# A helical minibinder against RNA 2',3'-cyclic phosphodiesterase

The target was an RNA 2',3'-cyclic phosphodiesterase from Atopobiaceae, or possibly one domain of it. Its site consisted mainly of strands and loops, with aromatic side chains set among arginines, histidines and a lysine.

Target sequence: MQADMENSVKPSAGQAAKRLFIALRFSAEEQDALAQSRDAVLERLRTGRPSPTANIHLTLAFLGMLDSTGEGRAAEALRSAARECGPVTLSLGALGAFERQRGGIVWRGVSRQEGLLVLQRTLVRELTVRGLSVDEKPFVPHVTLVRGARPADDTSDLQLVCEEVSRVLPSLETRHTEVALMWSHHPEGERLTYTPILTAPLRG

Starting binder, 75 residues in three helices: QSEKELAEKHKKALKKYLKALKKSEKEEGEKLTREDVQEYADELFDWLLIPLKEKELIKEFDKAFDKGVDNFFKE

The predicted pose of the binder on its target:
Amino acid sequence: MQADMENSVKPSAGQAAKRLFIALRFSAEEQDALAQSRDAVLERLRTGRPSPTANIHLTLAFLGMLDSTGEGRAAEALRSAARECGPVTLSLGALGAFERQRGGIVWRGVSRQEGLLVLQRTLVRELTVRGLSVDEKPFVPHVTLVRGARPADDTSDLQLVCEEVSRVLPSLETRHTEVALMWSHHPEGERLTYTPILTAPLRG
Amino acid sequence: QSEKELAEKHKKALKKYLKALKKSEKEEGEKLTREDVQEYADELFDWLLIPLKEKELIKEFDKAFDKGVDNFFKE
Repeated sequence: MQADMENSVKPSAGQAAKRLFIALRFSAEEQDALAQSRDAVLERLRTGRPSPTANIHLTLAFLGMLDSTGEGRAAEALRSAARECGPVTLSLGALGAFERQRGGIVWRGVSRQEGLLVLQRTLVRELTVRGLSVDEKPFVPHVTLVRGARPADDTSDLQLVCEEVSRVLPSLETRHTEVALMWSHHPEGERLTYTPILTAPLRG
Repeated sequence: QSEKELAEKHKKALKKYLKALKKSEKEEGEKLTREDVQEYADELFDWLLIPLKEKELIKEFDKAFDKGVDNFFKE
């Protein structure tokens, strides 16, 4: 009923679970540089859904749907891990891709540097001791750039596209002094937005 | 066989997440479009897919994702 929906204000923050993840964020300048990688790939695709520049990030832990209690525990885990770990430097590498039936995924690889791996393991430990069980999963750091990707040329594949673009990508290193708890949502008016609801300095 | 076990854990995680998303949809009273469900599941999907190496397991997981999204709408 239309009237029922207009008269019913649904509280979202206080009662609904939130889709949460923990990430390293990039500056606007760094996002622009990563978007250039994305755009170079898009030039070689027939189809593709680009990650919006403002959404480009590196996920450290996917938390799923958490209620306010779980959100609080995630925040505590984030702060605790950040106190133990110092700033990290990311080395952004070559593009990778996975083929999918409805169009593939293209991402930019991130070197498995010790600081990054220690941060991720520490974060998983702190989440786990607080009852937010994050399954044993291999951590493969990556920055997603395009989904639903299909090569422009039917005789090509995404791996070849990635190789061609990777040959001309400039090297990129980014330094991160904070880690963020991110909320994945659609604000009134539309598109998928990642909002940092807590940031913690890497003090190590 | 440890990658096969990992893939099965990932299918369970995906199903659990989609169930939680459906519960949230009902509690909020807002209908999600197929695009919404896809977008909300994409981050988890990438997180779970990228560590898999064997092509057959990747295909199975991709298929499970598609079926999970279809089932969200009671297909």

All structures and binding effects described here were computed, not measured. Each candidate was built on the best design so far and compared with it.

## The central helix and its preceding loop

The first candidate had aspartate in place of the binder's Glu43, which lay against target Phe62 from helix 2. Its predicted affinity for the target was maintained, and the change was set aside. Asp43 still touched Phe62 and hydrogen-bonded to target Tyr194, suggesting that either acid fitted.

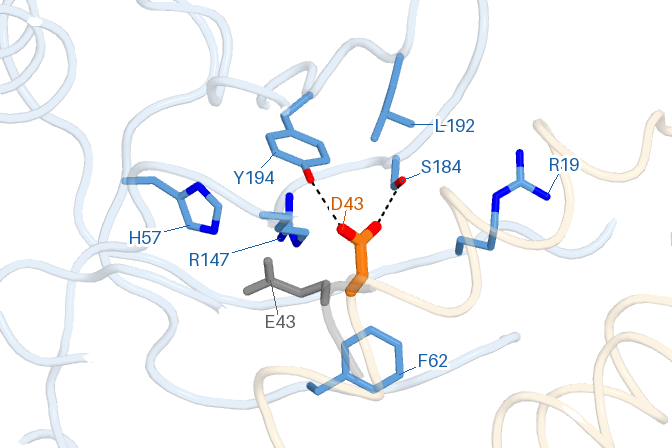
Aspartate (orange) in place of binder Glu43 (gray), with target residues including Phe62 and Tyr194 in blue. Throughout, dashed lines are the polar contacts of just the one model drawn; the text goes by what most predictions agree on, which may be fewer bonds.

Next came isoleucine in place of the binder's Leu44, another neighbor of target Phe62. This candidate was predicted to perform on par with the best design so far, so leucine stayed. Isoleucine met the same ring, probably offering a similar hydrophobic surface.

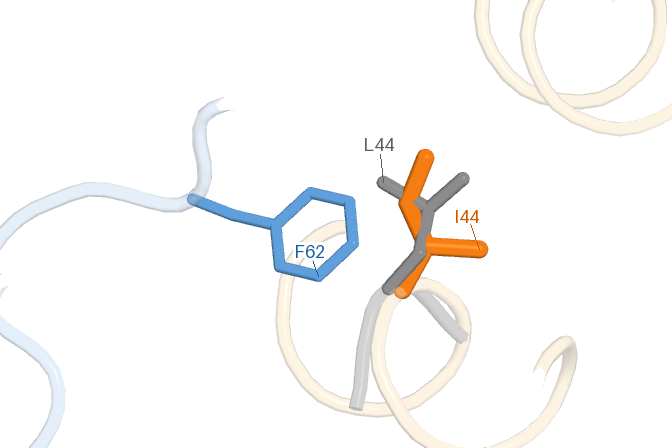
Isoleucine in place of binder Leu44, beside target Phe62.

Aspartate in place of Glu43 was then paired with proline in place of Ile50, which nestled among target Phe98, Trp107, Val140 and His142. For predicted binding, the pair was severely detrimental and was dropped. The binder shifted, with Asp43 forming a salt bridge to target Arg147 and Pro50 meeting target Lys137. Since aspartate alone had been tolerated, the likelier cause was the proline, which may have distorted the helix directly before the binder's Pro51.

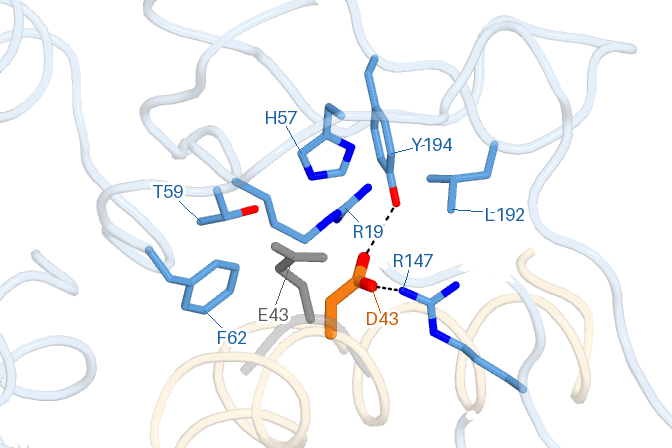
Aspartate in place of binder Glu43, with target Phe62, Arg147 and Tyr194.

Another candidate carried methionine in place of Gly29, a binder loop residue with no lasting target contact. The binder's modelled hold was essentially unchanged, and glycine stayed. Methionine also found no steady partner, which may explain the indifference.

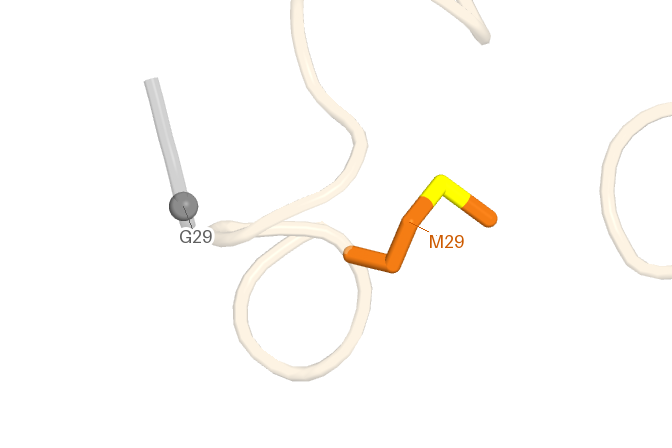
Methionine in place of binder Gly29, with the old binder overlaid on the new pose and no target residue nearby.

## The amino terminus and the middle of helix 2

Methionine in place of Gln1 altered the binder's tip, which had no stable contact with the target. Predicted affinity increased, and Met1 was carried forward. It did not engage the target either. Elsewhere, the backbone of binder Asp46 gained a hydrogen bond to target His142 while other contacts came and went, but these shifts did not clearly explain the gain.

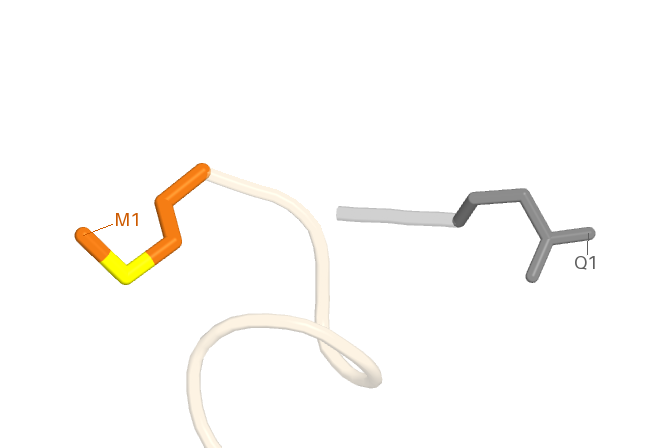
Methionine in place of binder Gln1, with the old binder overlaid on the new pose and no target residue nearby.

The next candidate combined threonine in place of Asp46 with lysine in place of Leu48. Asp46 had hydrogen-bonded to target His142 and Thr144 and formed a salt bridge with Arg147, while Leu48 leaned on target Lys137. This candidate was predicted to perform far worse and was discarded. Thr46 only grazed the aspartate's partners, and Lys48 paired with target Asp135 but sat near the positive Lys137. Both the lost salt bridge and charge repulsion could have contributed.

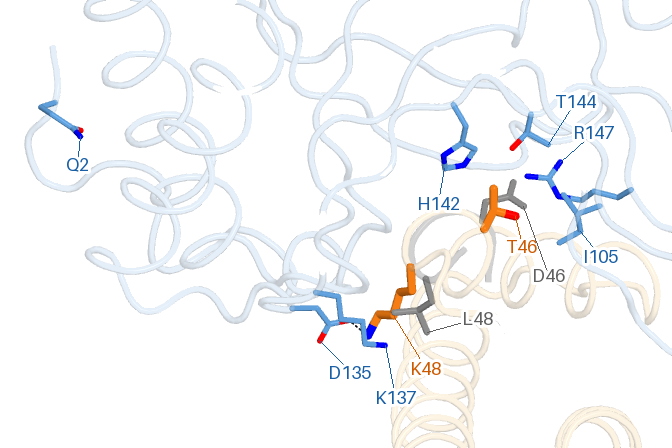
Threonine and lysine in place of binder Asp46 and Leu48, with target Asp135, Lys137, His142, Thr144 and Arg147.

## Helix 1 and the start of helix 2

Isoleucine in place of Lys23 changed a helix 1 residue that had no steady target partner. For computed binding, the change was detrimental and was not kept. Ile23 had no partner either, so direct contacts offered no explanation.

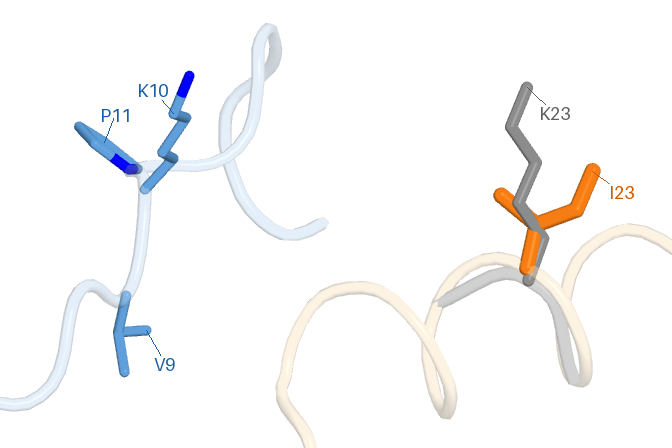
Isoleucine in place of binder Lys23, with target Val9, Lys10 and Pro11.

Methionine in place of Lys16 removed another helix 1 charge that lacked a lasting target contact. The binder's predicted hold was weaker, so lysine stayed. Met16 made no steady contact, and the cause remained unclear.

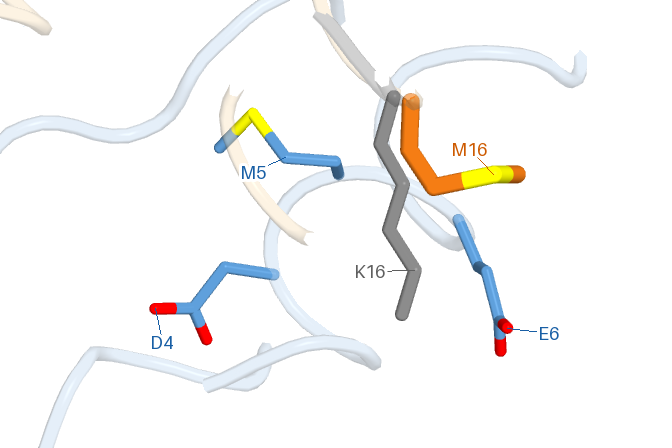
Methionine in place of binder Lys16, with target Asp4, Met5 and Glu6.

Glutamate in place of Tyr17 removed a ring that rested against target Arg19, Phe62, Gly64 and Met65. Predicted affinity decreased, and tyrosine was retained. Glu17 touched Phe62 and hydrogen-bonded to the Met65 backbone, but apparently could not cover this patch as the broad ring had.

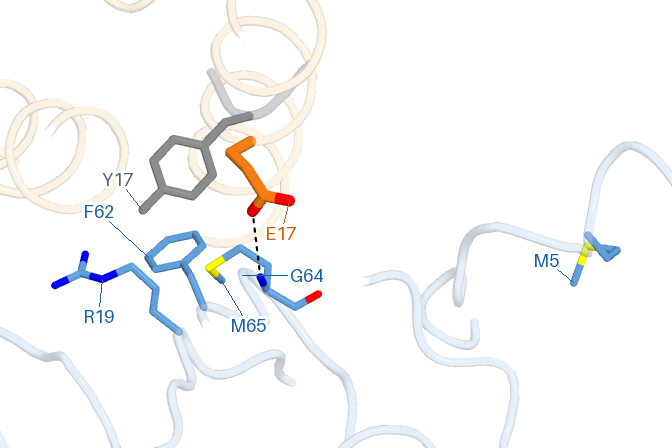
Glutamate in place of binder Tyr17, with target Arg19, Phe62, Gly64 and Met65.

Valine in place of His10 came together with glutamate in place of Tyr40. His10 had no steady contact at this stage, whereas Tyr40, on helix 2, lay against target Arg19, His186 and Leu192 and hydrogen-bonded to His186. The candidate performed far worse in the predictions and was dropped. Val10 found no partner. Glu40 kept a hydrogen bond to His186 and formed a salt bridge with Arg19, but no longer reached Leu192. Lost aromatic packing was a plausible cause, although neither change was tested alone.

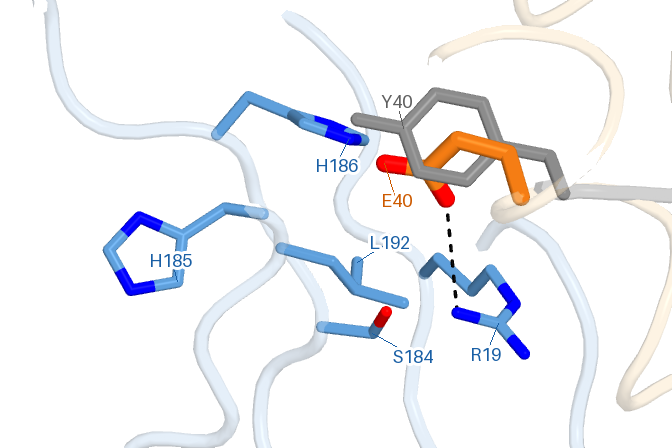
Glutamate in place of binder Tyr40, with target Arg19, His186 and Leu192.

## The far half of helix 2 and its neighbors

Isoleucine in place of Leu48 reshaped the side chain resting on target Lys137. For modelled binding, this was detrimental, and leucine stayed. Ile48 merely brushed target Asp135 and Lys137, suggesting that branching nearer the backbone fitted less well against the lysine's hydrocarbon stem.

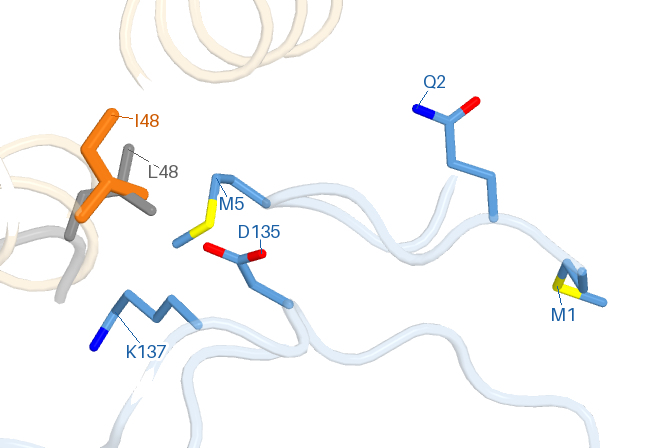
Isoleucine in place of binder Leu48, with target Asp135 and Lys137.

The next candidate had serine in place of Pro51, which by then only skimmed target Phe98. The binder's predicted hold was stronger, and Ser51 joined Met1 in the best design so far. Serine settled against target Lys137, as did binder Leu6 and His10, and binder Trp47 regained contact with target Phe139. Removing the rigid proline may have let the helix seat more comfortably.

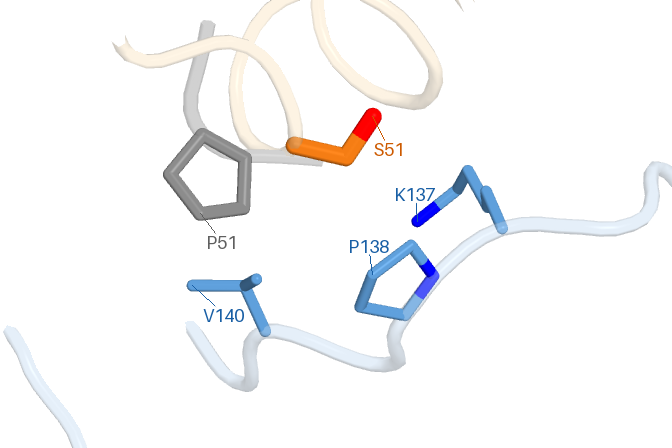
Serine in place of binder Pro51, with the old binder overlaid on the new pose, near target Lys137, Pro138 and Val140.

Aspartate in place of Glu43 and proline in place of Ile50 then recurred on this background. Here Glu43 hydrogen-bonded to target Ser184 and Tyr194, and Ile50 touched target Phe98, Trp107, Val140 and His142. Predicted affinity increased, and both changes were carried forward. Asp43 kept those hydrogen bonds, Pro50 stayed against Phe98, Val140 and His142, and binder Tyr40 gained a hydrogen bond to the backbone of target His186. With serine at 51, the pair no longer created consecutive prolines, which may explain the reversal. Neither change could be credited alone.

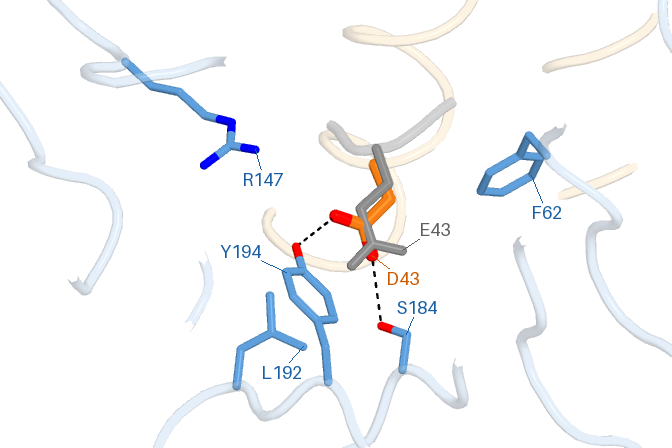
Aspartate in place of binder Glu43, with target Phe62, Ser184 and Tyr194.

Proline in place of Leu21 was combined with leucine in place of Phe45. Leu21, on helix 1, had lightly touched target Arg19 and Met65, while Phe45 pressed against target Arg100 and Ile105. For predicted binding, the pair was strongly detrimental and was discarded. Pro21 met Met65 and Leu45 kept both partners, but binder Tyr40 lost hydrogen bonds and binder Asp42 lost its salt bridge to Arg100. Proline may have disturbed helix 1, or leucine may have filled the ring's space poorly.

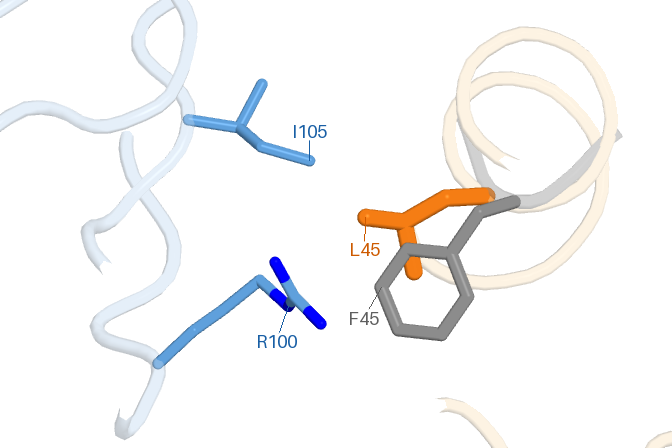
Leucine in place of binder Phe45, with target Arg100 and Ile105.

Tyrosine in place of Leu49 came with methionine in place of Ile58. Leu49 had rested on target Phe98, and Ile58, on helix 3, scarcely reached target Glu99. The binder's computed hold was about the same, so neither change was kept. Tyr49 retained Phe98, reached target Arg100 and hydrogen-bonded to the Glu99 backbone, while Met58 made no steady contact. Loss of the salt bridge between binder Asp42 and Arg100 may have offset the additions.

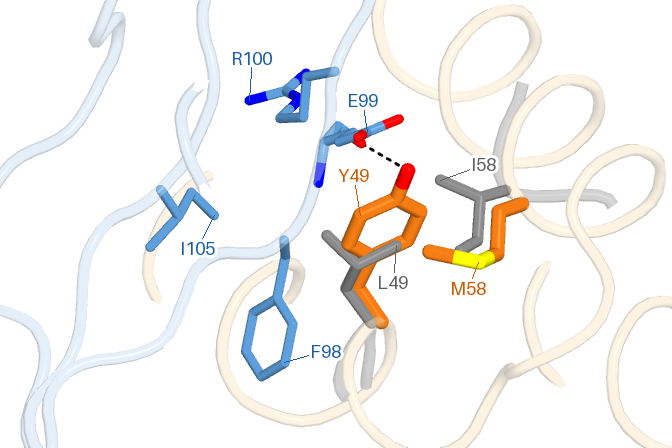
Tyrosine and methionine in place of binder Leu49 and Ile58, with target Phe98, Glu99 and Arg100.

## The interface as a whole

The best design overall carried Met1, Asp43, Pro50 and Ser51. It ranked far above the start in predicted binding, and its interface was modelled with confidence.

Final sequence: MSEKELAEKHKKALKKYLKALKKSEKEEGEKLTREDVQEYADDLFDWLLPSLKEKELIKEFDKAFDKGVDNFFKE

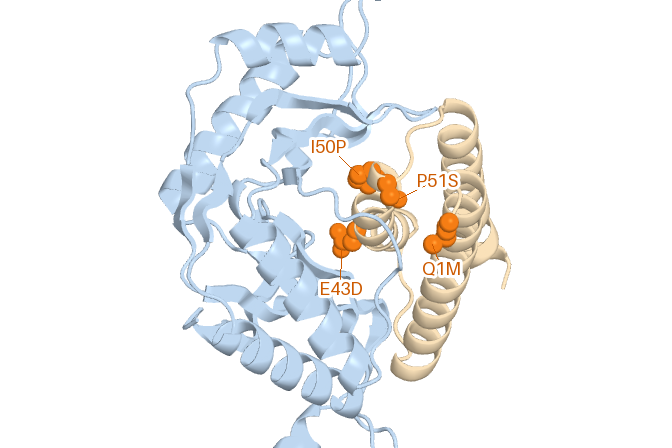
The final complex, with the target pale blue, the binder pale orange and side chains that differ from the start as orange spheres.

The predictions favored a central helix combining bulky hydrophobic residues with acids. On the binder, Trp47, which was never varied, lay along target residues 59 to 62 and Phe139. Tyr40 met target Arg19, His186 and Leu192, Phe45 met target Arg100 and Ile105, and Leu48 met target Lys137. From helix 1, the ring of Tyr17 covered target Phe62 and Met65. Binder Asp42 and Asp46, with Asp62 and Asp66 on helix 3, paired with the target's arginines.

Binder position 43 accepted either acid, and position 44 took leucine or isoleucine. Serine was preferred to proline at 51, and proline at 50, tested only alongside Asp43, was favored in the background containing Ser51. The preferences for Met1, Lys16 and Lys23 had no clear explanation in the contacts.

The predictions argued against glutamate at 17 and isoleucine at 48. With less certainty, because the changes came in pairs, they also argued against consecutive prolines at 50 and 51, proline at 21, lysine at 48, and losing the acid at 46 or the rings at 40 and 45.